The target was a DUF1543 domain-containing protein.

Target sequence: MNLFVVYIGGSHPNSLIELHDIRFIAANTIEDTYDALRKSWWGLPKSLHIDAWGILNYADGHSIQISQEQPEEHSNKLFFANLGGYDQRQFIELHKNIFVVATDEFEAKQKALMQISDWESPHRDYLYEVDNLLDLNLLLKNEGYYLHLNGQAESKPFEFTCSYNPIGRI

Starting binder: RRRRSRLELEPARNARGERGVVLREKEDGRWSMVAVRLDRARDPERLIEELRRAPDLRAAKAIARRYLR

Computed backbone of the complex, before any changes:
Amino acid sequence: MNLFVVYIGGSHPNSLIELHDIRFIAANTIEDTYDALRKSWWGLPKSLHIDAWGILNYADGHSIQISQEQPEEHSNKLFFANLGGYDQRQFIELHKNIFVVATDEFEAKQKALMQISDWESPHRDYLYEVDNLLDLNLLLKNEGYYLHLNGQAESKPFEFTCSYNPIGRI
Amino acid sequence: RRRRSRLELEPARNARGERGVVLREKEDGRWSMVAVRLDRARDPERLIEELRRAPDLRAAKAIARRYLR
Repeated sequence: MNLFVVYIGGSHPNSLIELHDIRFIAANTIEDTYDALRKSWWGLPKSLHIDAWGILNYADGHSIQISQEQPEEHSNKLFFANLGGYDQRQFIELHKNIFVVATDEFEAKQKALMQISDWESPHRDYLYEVDNLLDLNLLLKNEGYYLHLNGQAESKPFEFTCSYNPIGRI
Repeated sequence: RRRRSRLELEPARNARGERGVVLREKEDGRWSMVAVRLDRARDPERLIEELRRAPDLRAAKAIARRYLR
């Protein structure tokens, strides 16, 4: 059982710009995620595709395992934070996706803002806001799963596959 | 006539050690948070002074945008 992180996209007649969103699904294989992705998709059903996906095994100094058994220690929670940013030289809102381990939403938002580092280039984005915060422990508990978070000294990057995969159905 | 939200300003450094401030406002039990990087602001000390006088997060964001240009 793995925690899949899936970046999805598609179209809608009321949107000039292609829709994109992210999903978190407990599954054994990437193919086992397809039905849940289809159910959650709000754009045109035929347009649904996967742009990238990965298994979330590590975040914020913690290893991550998922099972149907509740962990003994459960004060720490895994959060997904979507940050919005501003660069006046670009006609878009900038976004960053960050995973943090924290005990509550206040700590999670503060950690996410402090972990902003511009990996790609010298950005001029001086202002970041926490647009959305998702408690992944709560999300998975609603599906009968629990996260087991164990502290580790070594940091590991999120590994993912960029692969266009049309999964839309009629 | 006290408001339900209160703006907090906290100096901070990000993971790369770059100077910033975190602006926080609690409204109806929920925190909204914004980080402003000072190392790229045109006049960071004046920016901090204006941010400390801001009445709310909306005003603080508007102030910060003037210094990031």

All structures and outcomes described here were computed, and none was measured by experiment.

The first design put Trp31Ser + Met33Leu into the binder's third strand. Trp31 had rested on the target's Phe106, and Met33 on its Phe106, Lys109 and Gln110. When binding was modelled, the pair hurt it badly. No reliable complex emerged, perhaps because the shorter side chains left this target helix poorly covered.

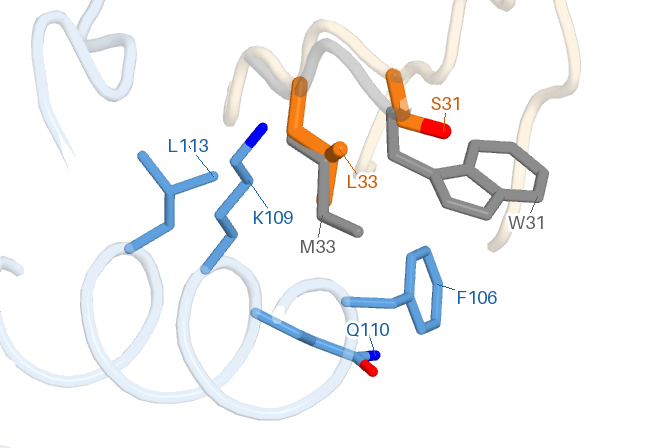
Trp31Ser + Met33Leu near the target's Phe106, Lys109, Gln110 and Leu113, with old side chains gray, new ones orange and target residues blue. Each close-up shows one of several predicted models, with close polar atoms joined by dashes; the text follows the consensus of the predictions, so the two can differ.

Trp31Ala + Ala35Val changed the same tryptophan and an alanine that touched the target's Leu113. In their presence, predicted binding appeared greatly diminished. The binder found no dependable placement, with the missing tryptophan ring again a suspect.

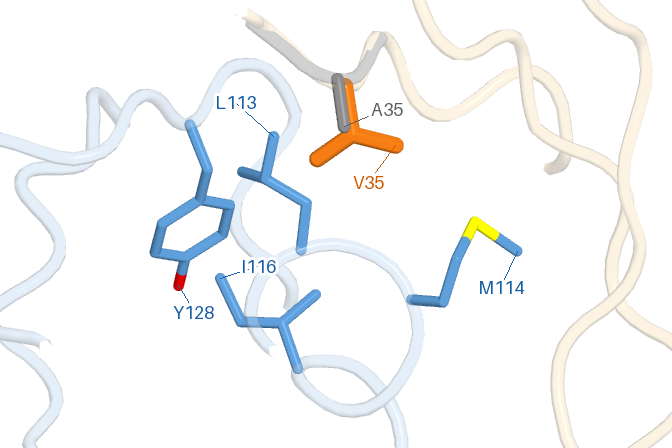
Ala35Val beside the target's Leu113, Met114 and Tyr128.

Next came Val36Asn + Leu68Arg. Val36, in the third strand, had grazed the target's Tyr126 and Leu127, while Leu68, near the binder's end, lay against Tyr126. The predicted call was much reduced binding. With no trustworthy pose, the contacts offered no explanation.

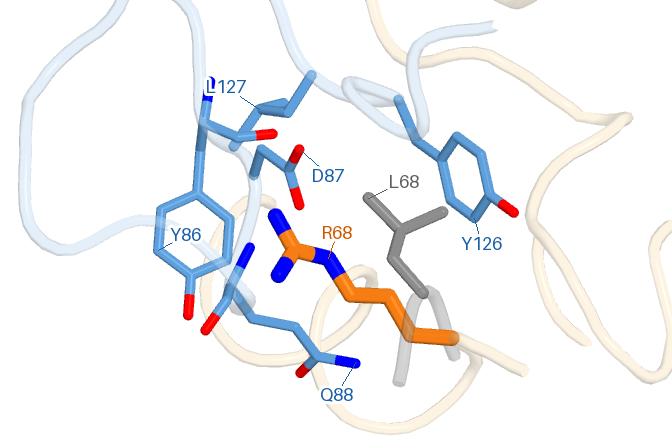
Leu68Arg, overlaid on the earlier design's pose, near the target's Gln88 and Tyr126.

Ala15Ile + Met33Tyr altered a loop alanine, backbone-bonded to the target's Met114, and the methionine lying along the target helix. Given these substitutions, the model expected sharply diminished binding. The complex was again uncertain, possibly because a rigid ring fitted less well than flexible methionine.

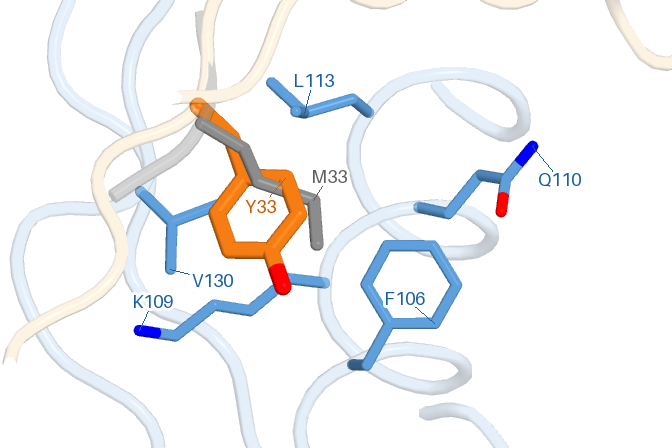
Met33Tyr among the target's Phe106, Lys109, Gln110 and Val130.

Val34Ala + Ala35Leu changed neighbors in the third strand. Val34 had touched the target's Leu127 and Glu129, while Ala35 met Leu113 and paired its backbone with Tyr128. Compared with the starting binder, the design produced far tighter predicted binding and became the current lead. Ala34 kept only the Glu129 contact, Leu35 kept those of the alanine, and the binder's Asp39 and Arg40 gained backbone bonds to the target's Asp125. Leucine probably filled the greasy space beside Leu113 better, although neither substitution was tested alone.

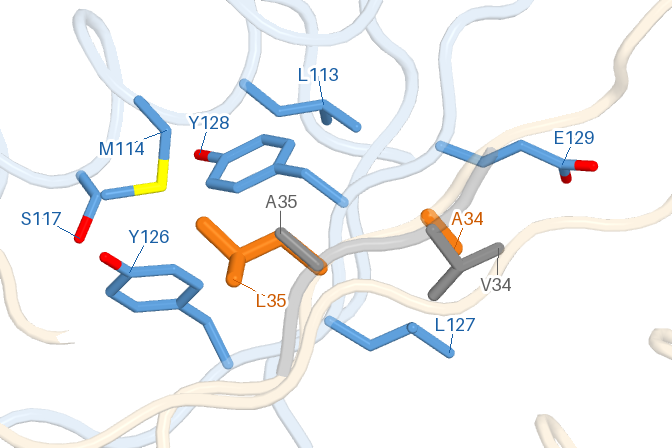
Val34Ala + Ala35Leu with the target's Leu113, Leu127, Tyr128 and Glu129.

In Ala12Lys + Ala41Val, the first-strand Ala12 had touched the target's Met114, and the loop residue Ala41 had made a backbone bond to its Asp125. The short version was likely worse binding. Lys12 still met Met114, but Val41 lost contact and nearby bonds to Asp125 vanished, suggesting that the branched valine unsettled the loop.

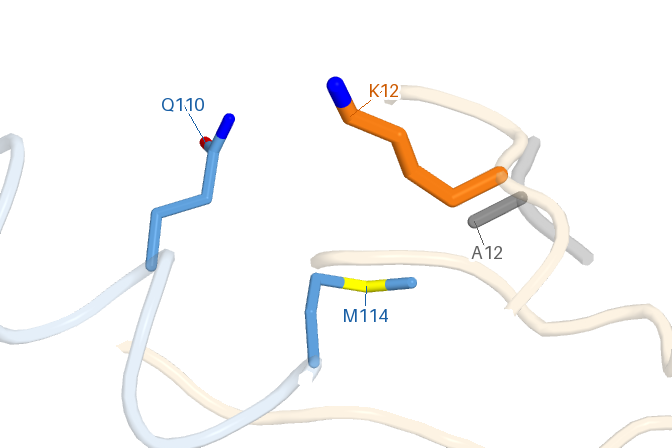
Ala12Lys beside the target's Gln110 and Met114.

Asn14Asp + Glu18Asp affected the first and second strands, where Asn14 had hydrogen-bonded to the target's Ser117 and Glu18 to the backbone of its His123. Modelling showed the pair hurting binding severely. Both aspartates lost those bonds. Asp14 lacked asparagine's hydrogen-bond donor and brought negative charge near the target's Asp118, while Asp18 may have been too short.

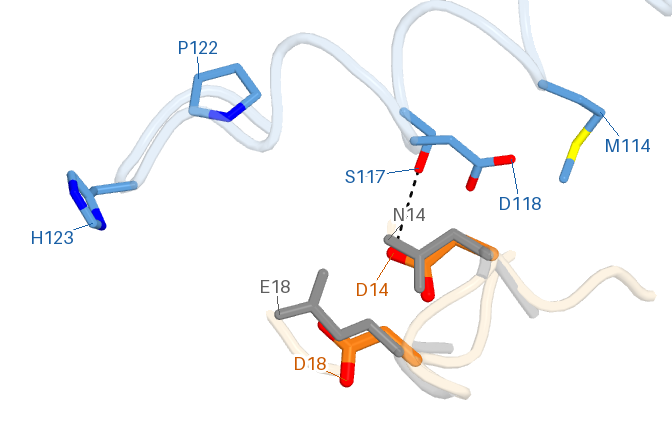
Asn14Asp + Glu18Asp near the target's Ser117, Asp118 and His123.

Arg16Asp + Arg40Gln replaced two loop arginines. Arg16 had bonded to the backbone of the target's Asp118 and Glu120, and Arg40 to its His123 and Asp125. With these substitutions present, computed binding appeared much diminished. Asp16 only brushed Glu120, and Gln40 lay against the target's Arg124 and Tyr126 without hydrogen bonds. Arginine's reach and charge probably suited this partly acidic loop better.

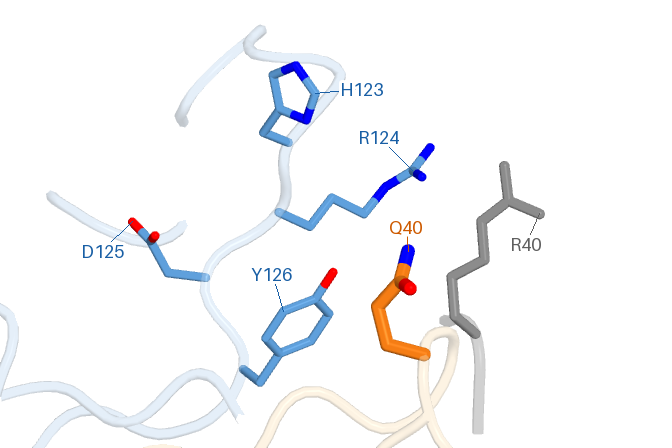
Arg40Gln beside the target's His123, Arg124, Asp125 and Tyr126.

Met33Lys + Asp39Tyr changed the helix-facing methionine and a loop aspartate whose backbone bonded to the target's Asp125. The prediction was a steep reduction in binding. No credible pose resulted. Lysine would have placed a charge beside the target's Phe106 and Lys109, though Tyr39 could also have contributed.

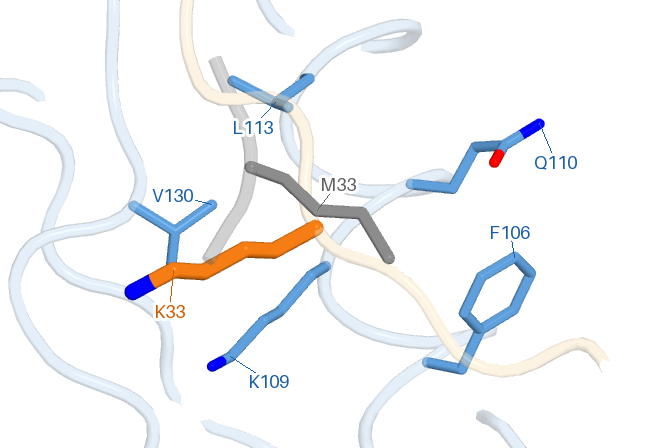
Met33Lys, overlaid on the earlier design's pose, near the target's Phe106, Lys109 and Gln110.

With Glu18Ile + Leu35Glu, the residues replaced had bonded to the target's His123 and rested on its Leu113, respectively. The model expected greatly diminished binding. Ile18 made no lasting contact. Glu35 preserved the backbone pairing with the target's Tyr128, but holding a carboxylate against Leu113 was probably costly, since it displaced water without supplying a polar partner.

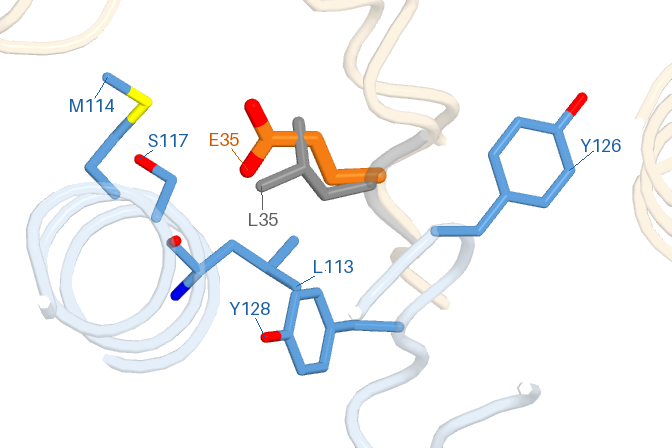
Leu35Glu near the target's Leu113, Met114 and Tyr128.

Ala12Lys + Arg37Met revisited the alanine beside the target's Met114 and changed a third-strand arginine that touched its Tyr126 and bonded to the backbone of Ser121 and Arg124. Against the current lead, this produced tighter predicted binding and was carried forward. Lys12 stayed on Met114, Met37 settled against Ser117 and Tyr126, and the binder's Arg40 found new bonds to the backbone of the target's Ser117 and Asp125. A flexible, uncharged residue at 37 may have made room for that arginine, but its share of the gain was not isolated.

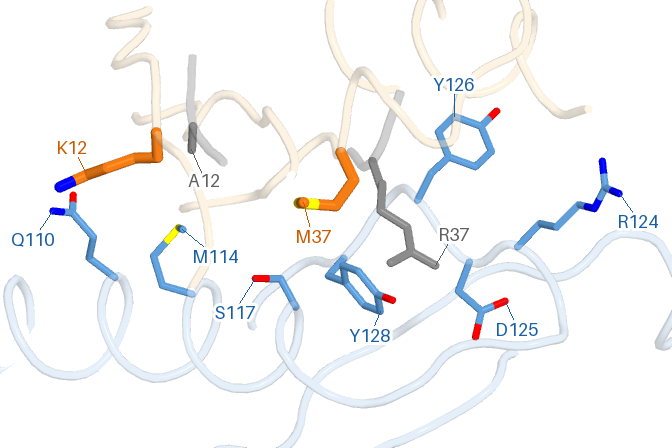
Ala12Lys + Arg37Met with the target's Met114, Ser117 and Tyr126.

Trp31Glu + Arg40Gln removed the ring on the target's Phe106 and the arginine now bonded to its Ser117, Asp125 and Tyr128. In short, binding was likely worse. Glu31 kept a backbone bond to the target's Lys109 but left Phe106, and Gln40 merely leaned on the target's His123. Lost aromatic contact and lost hydrogen bonds were both plausible causes.

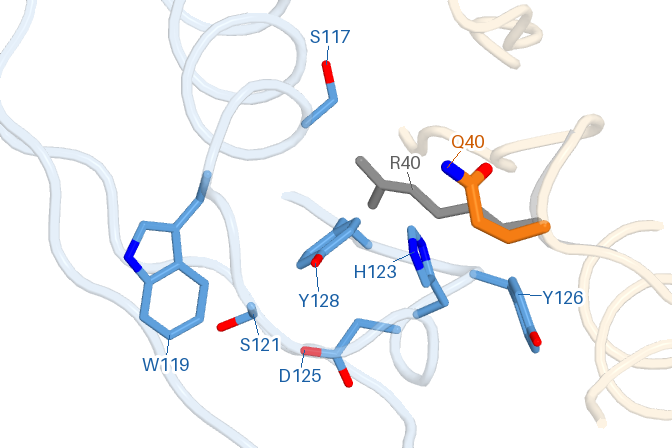
Arg40Gln near the target's Ser117, His123, Asp125 and Tyr128.

In Asn14Ser + Arg66Glu, Asn14 had bonded to the backbone of the target's Ser117, and Arg66, in the second helix, had scarcely reached its Tyr126. The computed evaluation found that the pair hurt binding greatly. Ser14 touched the target's Trp119 instead, and Glu66 had no stable contact. As with aspartate, losing the asparagine's amide may have mattered.

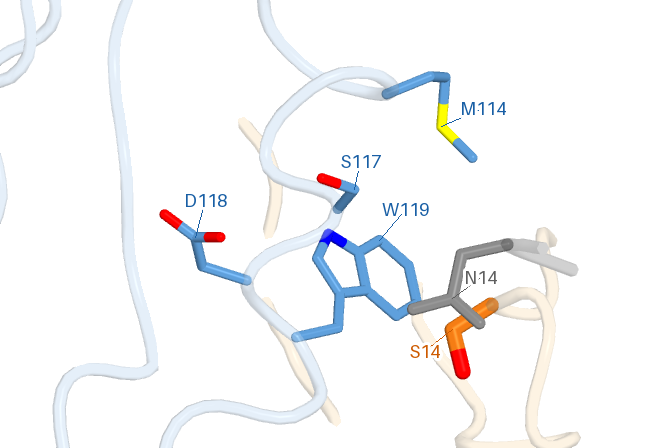
Asn14Ser beside the target's Ser117, Asp118 and Trp119.

Ala15Lys + Leu68Lys changed two loop positions. Ala15 had made a backbone bond to the target's Asp118, while Leu68 touched its Gln88 and Tyr126. With both lysines present, predicted binding appeared enhanced, and this design became the current lead. Lys15 added side-chain contact with Asp118, where opposite charges may have helped. Lys68 preserved leucine's contacts, presumably through its long hydrocarbon stem, despite lying near the target's positive Arg89.

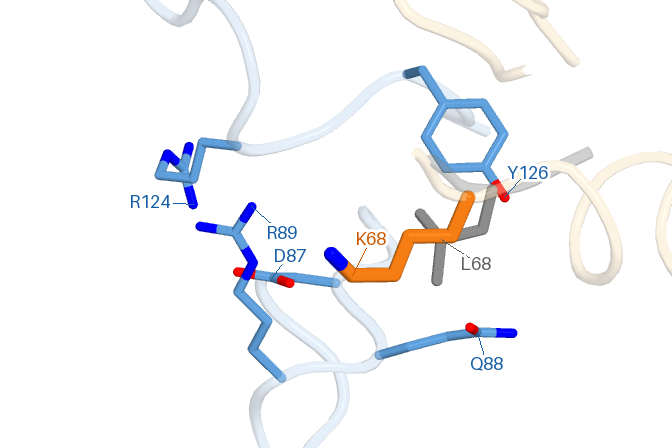
Leu68Lys near the target's Gln88, Arg89 and Tyr126.

Arg16Ala + Val36Leu followed. By then Arg16 only skimmed the target's loop around Asp118, and Val36 its Tyr126 and Leu127. The predicted call was essentially no change, so the current lead stayed. Ala16 remained marginal, Leu36 reached Tyr126, and the binder's Glu18 gained a salt bridge to the target's Arg124. New contacts evidently did not guarantee a better prediction.

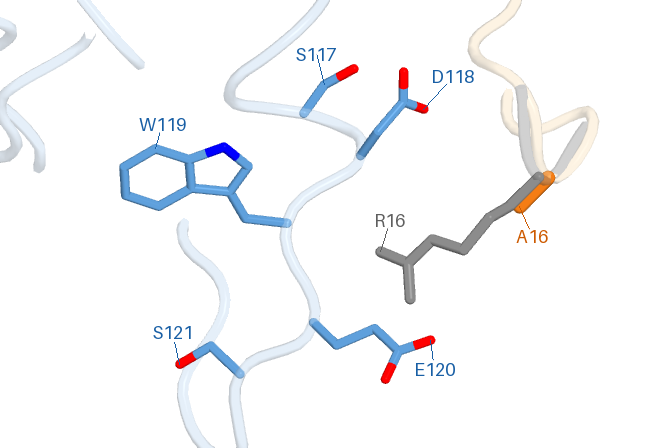
Arg16Ala beside the target's Ser117, Asp118 and Glu120.

Arg24Phe + Met37Val replaced a second-strand arginine, which touched the target's Phe106 and bonded to its Gln110, and the methionine against its Ser117 and Tyr126. Given this pair, the model expected diminished binding. Phe24 kept Phe106 but could not bond to Gln110. Val37 kept Tyr126 but seemed too short for Ser117.

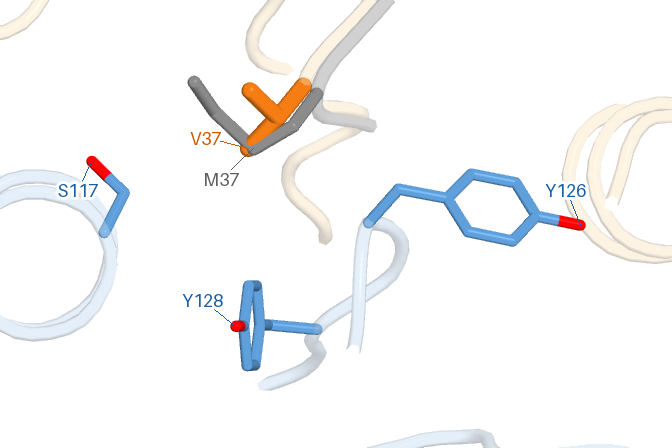
Met37Val with the target's Ser117, Tyr126 and Tyr128.

Arg24Tyr + Lys68Leu changed the same arginine and restored leucine beside the target's Gln88 and Tyr126. Relative to the current lead, it produced looser predicted binding. Leu68 held those contacts, while Tyr24 met the target's Phe106 without bonding to Gln110. Both aromatic replacements had now lost that bond, suggesting it was useful, although the reversal at 68 could also have cost something.

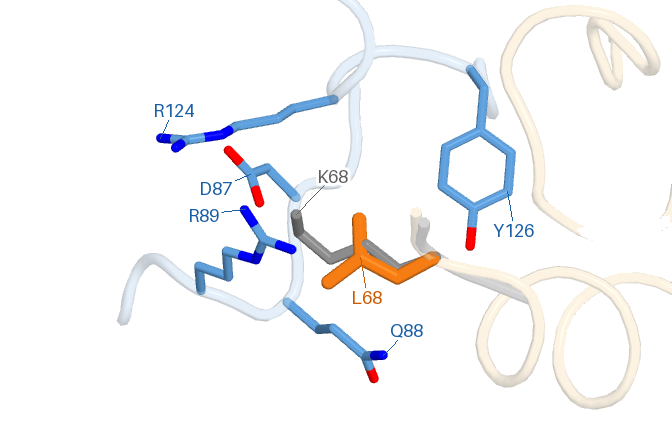
Lys68Leu near the target's Gln88, Arg89 and Tyr126.

Met37Phe + Arg66Lys altered the methionine on the target's Ser117 and Tyr126, plus a helix residue with no persistent contact. The short version was likely much worse binding. Lys66 stayed clear of the target and Phe37 additionally reached Tyr128, but the binder's Arg40 lost its bond to Ser117 and Leu35 its contact with the target's Met114. The ring may have crowded its neighbors.

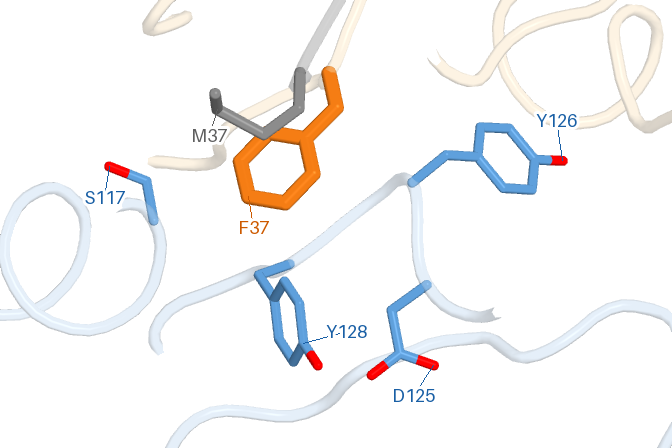
Met37Phe among the target's Ser117, Tyr126 and Tyr128.

Arg40Ser + Lys61Thr shortened the arginine bonded to the target's Ser117, Asp125 and Tyr128, and a second-helix lysine salt-bridged to its Glu129. When evaluated, the pair hurt predicted binding severely. Ser40 hardly reached the target's Tyr126, and Thr61 rested on its Leu127 with no salt bridge. Either lost polar anchor could have accounted for the drop.

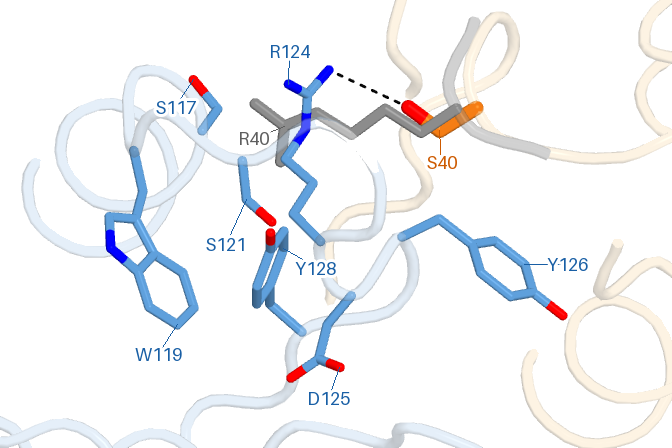
Arg40Ser near the target's Ser117, Asp125, Tyr126 and Tyr128.

The best design overall carried Ala12Lys + Ala15Lys + Val34Ala + Ala35Leu + Arg37Met + Leu68Lys. It had a confidently modelled interface and was predicted to bind far better than the start.

Final binder: RRRRSRLELEPKRNKRGERGVVLREKEDGRWSMALVMLDRARDPERLIEELRRAPDLRAAKAIARRYKR

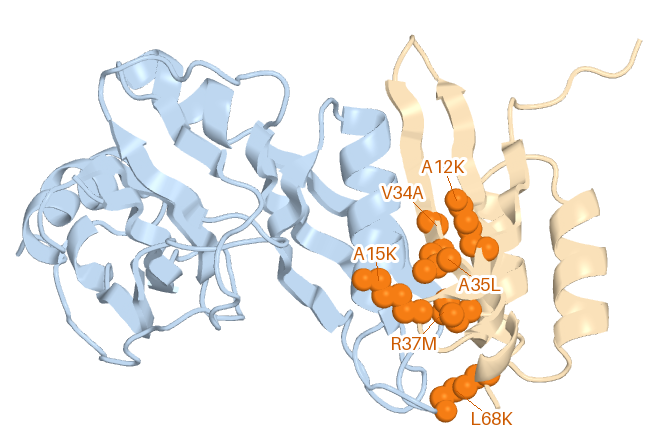
The final complex, with the target pale blue, the binder pale orange and side chains that differ from the start as orange spheres.

The predictions favored a binder strand whose positions 33, 35 and 37 paired through their backbones with the target's Val130, Tyr128 and Tyr126, while its side chains covered the adjacent target helix. Because substitutions came in pairs, individual preferences remained inferences. The favored side chains were tryptophan at 31 against the target's Phe106, flexible methionines at 33 and 37, and leucine at 35 against its Leu113 and Met114, with a small alanine at 34.

Around this core, the predictions favored polar residues able to reach a partner: the binder's Asn14 for the target's Ser117, Lys15 for Asp118, Arg24 for Gln110, Arg40 for Ser117, Asp125 and Tyr128, and Lys61 for Glu129. Lysines at binder positions 12 and 68 were also accommodated. The changes to avoid, on these predictions, were charge at 33 or 35, aromatic rings at 24, 33 or 37, loss of the tryptophan at 31 or the amide at 14, and shorter side chains at 40.